# Minibinder variants against the phosphohistidine phosphatase SixA

Target, SixA from an Ignavibacteria bacterium: MNLYIVRHAHAENGGPDSERRLSQHGQEFMKEQIPKWKRSISNVDLILSSPYKRALETAEYIHKGFDVKHELIIEQSLQPIMNIPDLIITLSSFSVKNILVVGHMPDVAELTSLLVSSNNIELLFTPGTIAALEFKENISLYRGKLRFILNN

Starting minibinder, 89 residues: MTREEFMEFAERMVEAGRKMTKEEFLKYLDEHADELSPYQYEFVRRSMGKLYEYMGGHNLSRKEQNDLFELLWRQGERLKREAEERRRR

Here is the predicted structure of the unmutated complex.
């Protein structure tokens, strides 16, 4: 199976943190990036997003851009601070090949490192970064092959 | 609670849970909730409950357990600090 781990695009400052929306720059970035991601990602079956507005808006661009049939899922374990054990169990419960999750730094980097290596790896997730992991079977610690990471 | 105290707490809860149903384990964890801050309690309770289910279906190595506990500690401490910072503003 494939797991795609996305950090939300650039967001506006101000107001309640969970309600901060994508900036103009973040919105334009997503419009430009989706066609580029499609060169490396043929299909997405399921999208899970943090409930935070900036993550949801990022996930909505991806959902539309990949024409994902399944409705977008709001996943509480993806919010800051990510509950990694809860997320891994939840992701393991699905029987689809291509799952995409949208979350926040530093959590998305910590999740990626844990799934790829038994040693800590320092990974840079700029806004809108996507990491692609491949697993032989179900998601499990240390077993993910890092296929690519696309950052700005 | 120190990092070392948390690691020992997590190991005790997992070991006790080997003899319990999930419902019994969560009740047992709730009875020890005063060892955690109010900010950490719901986060840790959910994580330990999910870890209980995960370990029941998988043979986690000592390193895997320690890495998950360490991560749970760091994330719990971030939650506590962020909640305290919000109150001071």
């Amino acid at each position: 199976m494939n797991l795609y781990i996305v950090r939300h695009a650039h967001a506006e400052n101000g107001g309640p943190d969970s309600e901060r929306r994508l900036s103009q720059h973040g919105q334009e970035f997503m419009k430009e990036q989706i066609p580029k991601w499609k060169r490396s990602i043929s299909n997405v079956d399921l999208i899970l997003s943090s409930p935070y507005k900036r993550a949801l808006e990022t996930a909505e661009y991806i959902h539309k851009g990949f024409d994902v049939k399944h409705e977008l899922i709001i996943e509480q374990s993806l919010q800051p601070i990510m509950n990694i054990p809860d997320l891994i169990i939840t992701l393991s419960s699905f029987s689809v090949k291509n799952i995409l999750v949208v979350g926040h730094m530093p959590d998305v980097a910590e999740l990626t490192s844990l799934l790829v290596s038994s040693n800590n790896i320092e990974l840079l997730f700029t806004p809108g970064t996507i990491a692609a992991l491949e697993f032989k079977e179900n998601i499990s610690l240390y077993r993910g092959k890092l296929r690519f990471i696309l950052n700005n | 609670m120190t990092r070392e105290e948390f690691m020992e707490f997590a190991e005790r809860m997992v070991e006790a849970g080997r003899k319990m149903t999930k419902e019994e384990f969560l009740k047992y964890l709730d009875e020890h909730a005063d060892e955690l801050s109010p900010y950490q309690y719901e986060f840790v309770r959910r994580s330990m409950g999910k870890l209980y289910e995960y370990m029941g279906g998988h043979n986690l190595s000592r390193k895997e357990q320690n890495d998950l506990f360490e991560l749970l500690w760091r994330q719990g401490e971030r939650l506590k600090r962020e909640a305290e910072e919000r109150r001071r503003r």

The starting binder laid helices 3 and 4 across a mixed site on SixA, where the hydrophobic I81, I84, I88, I89, L141 and Y142 accompanied the acidic D86 and D107. Binder R46 and K50 formed salt bridges with target D86, and binder R78 formed one with target D107.

All structures and binding effects here were computed, not measured. Each variant was built on and compared with the parent sequence, meaning the best design up to that point. Swaps always refer to binder residues.

## 1. D34G

With D34G applied, binding was expected to persist about unchanged. Position 34 sat in helix 2, and neither aspartate nor glycine kept any lasting contact with SixA. Glycine often destabilizes a helix, but no such cost was evident here. The swap was not kept.

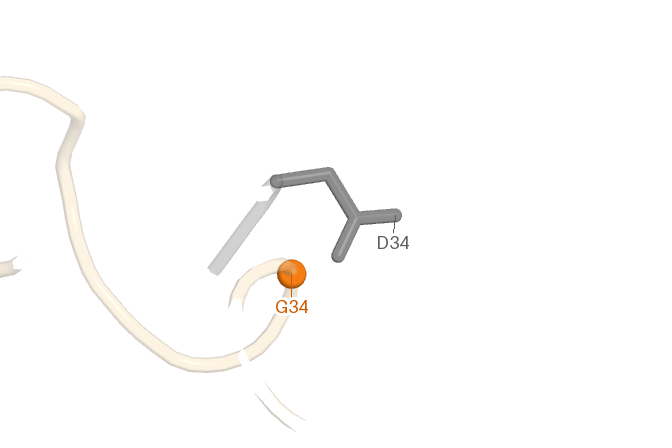
D34G, with the old side chain in gray and the new residue in orange; target residues, blue in other close-ups, are too distant to be drawn. These views use one predicted model apiece and draw its polar contacts as dashes; a bond that most other predictions lack is treated as absent in the text.

## 2. F43Y

The predicted outcome of F43Y was essentially no change in engagement of the target. In helix 3, phenylalanine had rested against target I81 and N83. Tyrosine kept the N83 contact and hydrogen-bonded to the backbone of target M82, but gave up I81. The polar gain may have offset the hydrophobic loss, and the parent sequence stood.

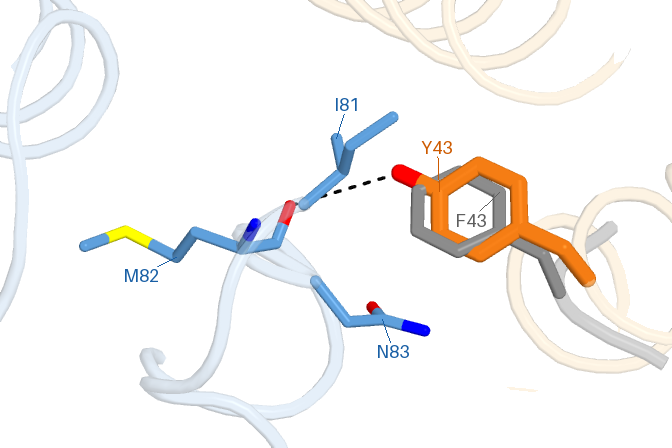
F43Y beside target I81, M82 and N83.

## 3. E64M and R78Q

In our computational screen, E64M with R78Q was predicted to weaken binding. Both sat in helix 4, where E64 had leaned on target L141 and Y142, and R78 had lain against target I81 and P106 while pairing with D107. The variant could not be placed reliably on SixA and was dropped. Glutamine cannot form a salt bridge, but either swap could have caused the loss.

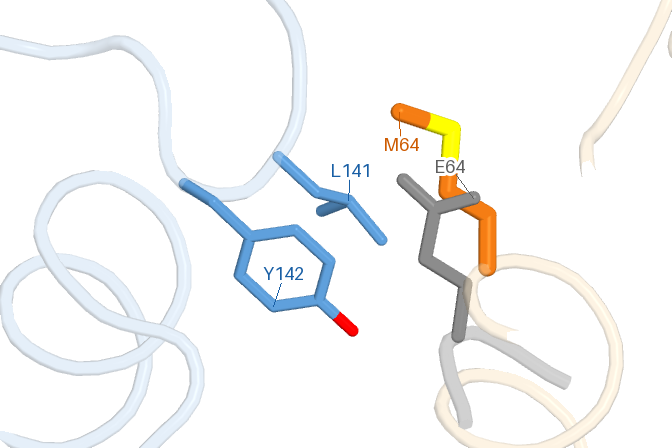
E64M with target L141 and Y142.

## 4. S47P and R78L

When S47P and R78L were applied, the hold on the target was expected to weaken. S47 had hydrogen-bonded to target N83, whereas proline has no hydroxyl and could distort helix 3. Leucine removed the charge that R78 had offered target D107. No trustworthy binding arrangement emerged, the two effects could not be separated, and neither swap was kept.

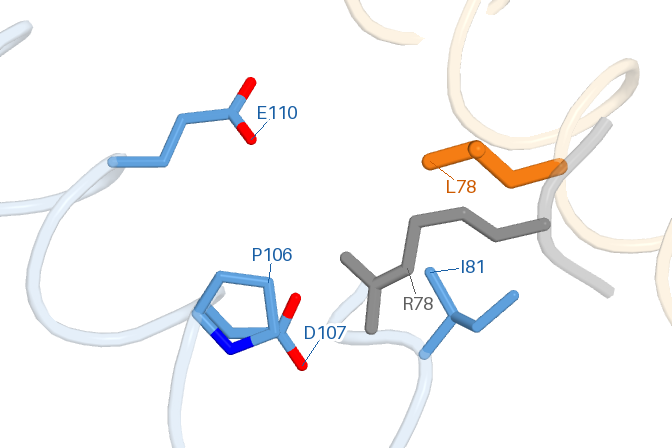
R78L with target I81, P106, D107 and E110.

## 5. Y54F

For Y54F, the computed result was about the same engagement as before. The helix 3 tyrosine had touched target I88 and I89. Phenylalanine reached only I89, while binder L72 picked up a contact with target P85. The hydroxyl seemed dispensable at this stage, but removing it brought no advantage, so tyrosine stayed.

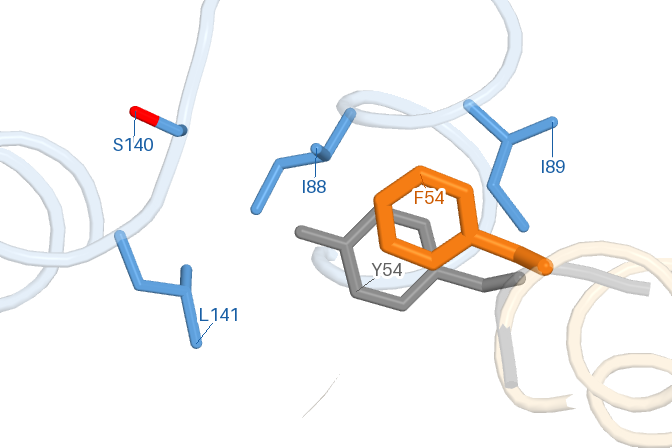
Y54F with target I88, I89, S140 and L141.

## 6. R78Y

The screen predicted weaker binding for R78Y. This time position 78 changed alone, and that was enough to leave the binder's placement uncertain. Tyrosine could in principle cover target I81 and P106, but it cannot supply a positive charge to target D107. Arginine probably suited this spot because it combines a long nonpolar stem with a charged tip, and it was retained.

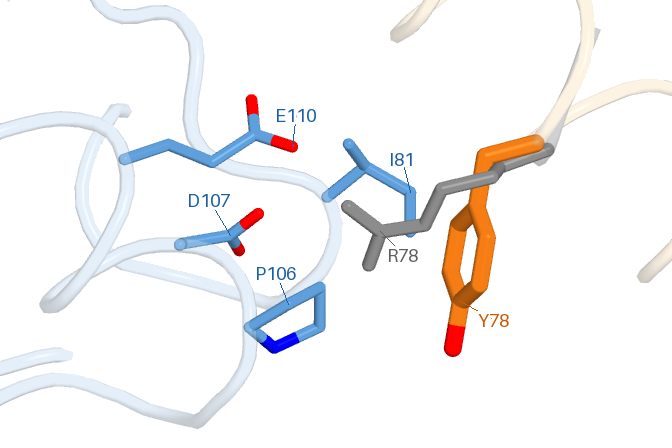
R78Y with target I81, P106, D107 and E110.

## 7. Q75W

With Q75W in place, binding was expected to weaken. The helix 4 glutamine had nestled against target I81 and hydrogen-bonded to the backbone of target M82. The tryptophan variant gave no dependable model of the complex and was set aside. A rigid, bulky ring may have fitted poorly where a slim amide had reached the target's main chain.

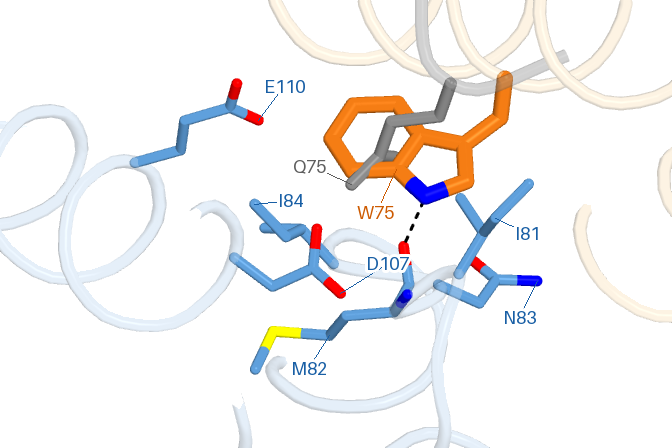
Q75W with target I81, M82, N83, I84, D107 and E110.

## 8. E64D

The modelled outcome of E64D was a loss of engagement. Aspartate keeps the charge but is one methylene shorter, so it may have failed to reach target L141 and Y142 as glutamate had. That reading remained tentative, since the variant's position on SixA was unresolved. The parent sequence was unchanged.

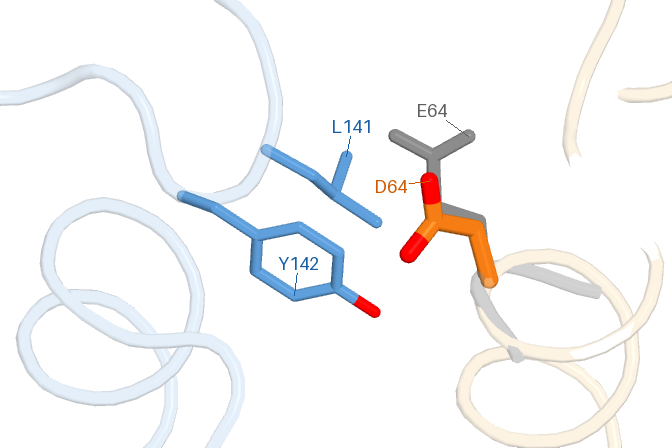
E64D near target L141 and Y142, with the variant laid onto the parent's pose.

## 9. R74Y

In our screen, R74Y was predicted to strengthen binding greatly. The helix 4 arginine had only grazed target E110, whereas tyrosine settled against target I84 and L114. An aromatic ring probably covered this hydrophobic patch better than a charged, flexible side chain could.

The binder also shifted on SixA. Binder S47, K50 and K63 gained hydrogen bonds to target D86, T90 and S140, respectively. Binder K63 left target S118, and binder E64 came away from target L141. The benefit may therefore have reflected the new seating as well as the ring's own contacts. This variant became the parent sequence.

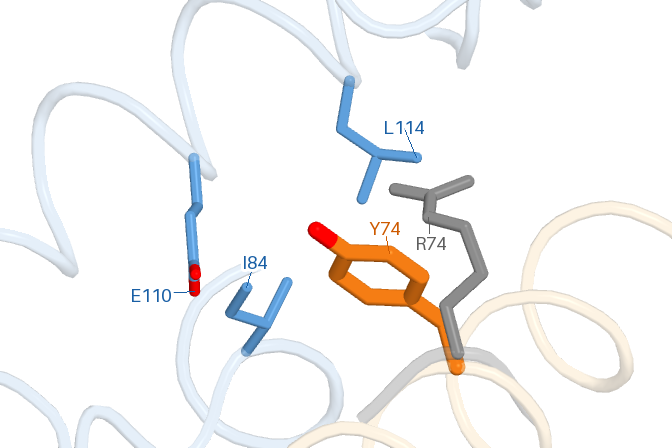
R74Y with target I84, E110 and L114, with the old binder laid onto the new pose.

## 10. D67N

Once D67N was applied, the binder's grip was expected to weaken. In the new parent, D67 of helix 4 had hydrogen-bonded to target S140 and the backbone of target L141, while also resting against L141. Asparagine merely brushed that leucine. Binder K63 also lost its bond to target S140, and binder L68 its contact with target I89. A carboxylate accepts hydrogen bonds at both oxygens, which may have suited this loop better than the similarly sized amide. Aspartate was kept.

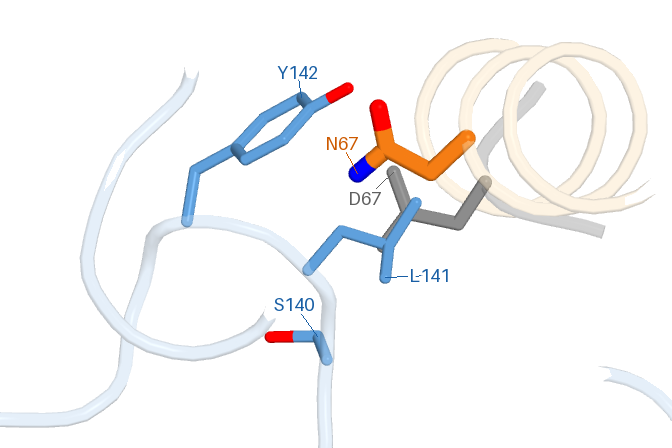
D67N with target S140, L141 and Y142.

## 11. D67V and R78L

The predicted outcome of D67V with R78L was a large loss of engagement. By now R78 formed salt bridges with target D107 and E110, hydrogen-bonded to the backbone of target M82 and lay along target I84. Nonpolar side chains could reproduce neither its polar bonds nor those of binder D67, although each swap's share of the loss was unknown. The variant had no convincing placement and was discarded.

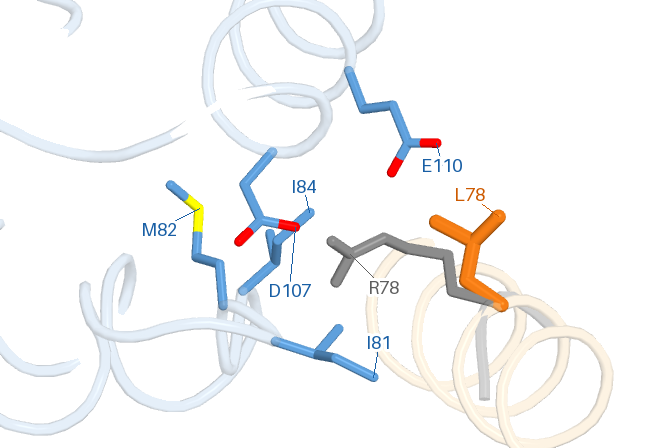
R78L with target I81, M82, I84, D107 and E110, with the variant laid onto the parent's pose.

## 12. H58F

Computationally, H58F was predicted to strengthen binding. Neither residue at this loop position stayed in touch with SixA, so direct contact did not explain the gain. Nearby, binder Y54 gained target T90 and binder M55 gained target S92, while binder L68 lost target I89. Phenylalanine may have adjusted how the end of helix 3 sat. The swap was carried forward.

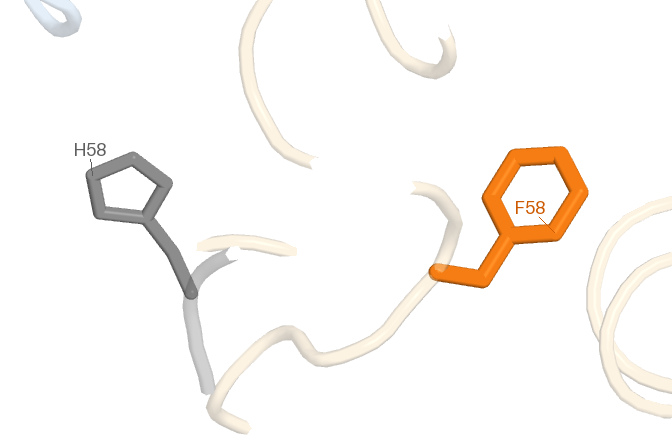
H58F, with the old binder laid onto the new pose and no target residue near enough to draw.

## 13. F43I and E82L

With F43I and E82L applied, binding was expected to strengthen. F43 had come to rest on target P85, which isoleucine scarcely reached. In helix 4, binder position 82 met target I81 both before and after, and binder R78 lost its packing against target I84. Leucine is a plausible improvement over glutamate beside an isoleucine, but neither swap was tested alone. Both entered the parent sequence.

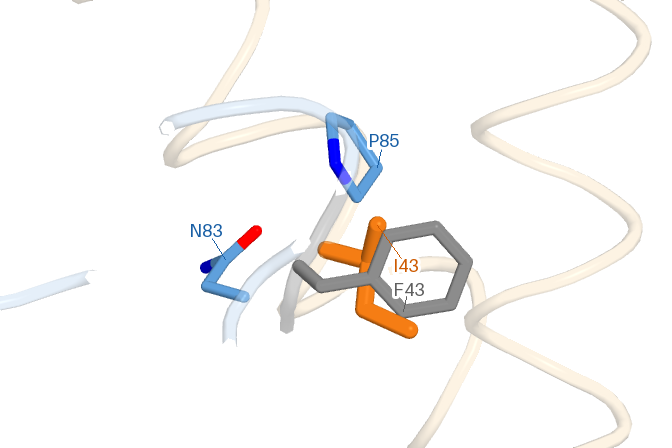
F43I with target N83 and P85.

## 14. Q65L and E70V

For Q65L with E70V, the computed outcome was improved engagement. Both sat in helix 4, and position 65 had no persistent target contact in either form. E70 had only skimmed target L141 and Y142, whereas valine packed against L141. Binder K50 added a hydrogen bond to the backbone of target D86, binder M55 reached target S93, and binder L68 regained target I89. A better hydrophobic match at L141 was one possible cause, though Q65L may also have contributed. Both swaps were kept.

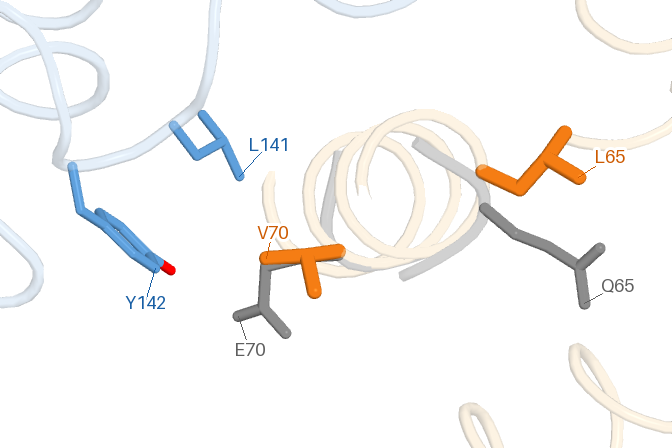
E70V and Q65L with target L141 and Y142.

## 15. E64Q

In our computational screen, E64Q was predicted to strengthen binding. Glutamate at this position now made only glancing contact with target N138, and glutamine did the same, so the contacts did not account for the gain. Removing a negative charge while preserving length may have helped. The swap was adopted.

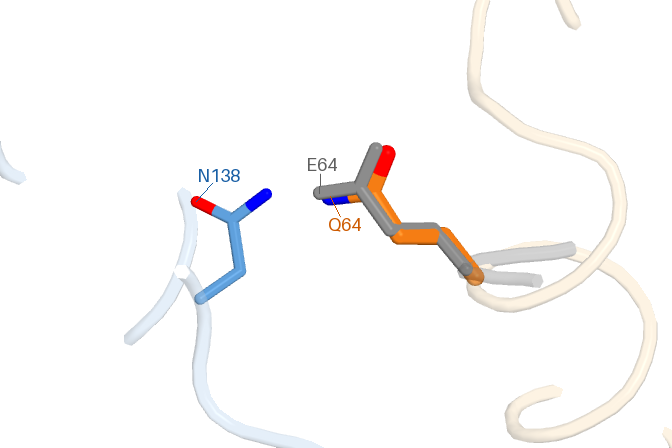
E64Q beside target N138.

## The final design

Best design overall: MTREEFMEFAERMVEAGRKMTKEEFLKYLDEHADELSPYQYEIVRRSMGKLYEYMGGFNLSRKQLNDLFVLLWYQGERLKRLAEERRRR

This design carried F43I, H58F, E64Q, Q65L, E70V, R74Y and E82L. It was predicted to bind far better than the starting design, and its interface was modelled with confidence.

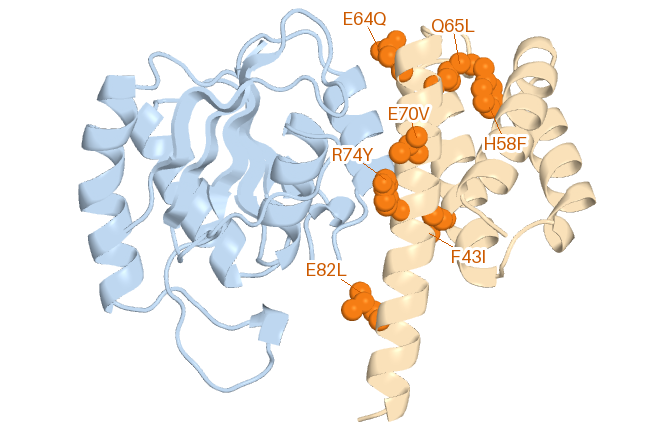
The whole final complex, with SixA in pale blue, the binder in pale orange and the side chains that differ from the start as orange spheres.

## What SixA wants from a binder

The predictions favored hydrophobic coverage from helix 4. An aromatic ring at binder position 74, against target L114, gave the one large gain. Binder L68, L71 and L72 together covered target I84, P85, I88 and I89, while binder V70 and L82, each introduced alongside another swap, met target L141 and I81. From helix 3, Y54 and M55 extended the contact over target I89, T90, S92 and S93.

Around that surface, the predictions favored specific polar partners: arginine at 78 for target D107 and E110, aspartate at 67 for the target's S140 and L141 loop, and glutamine at 75 for the backbone of target M82 and I84. Binder R46, S47 and K50 engaged target D86, with K50 also pairing with target E75.

The models argued against removing the charge at binder positions 67 or 78, putting tryptophan at 75, or shortening 64 to aspartate, a position where glutamine was preferred in the end. Proline at 47 was suspect, though never tested alone. They also favored phenylalanine at 58, showing that a position without steady target contact could still improve predicted binding.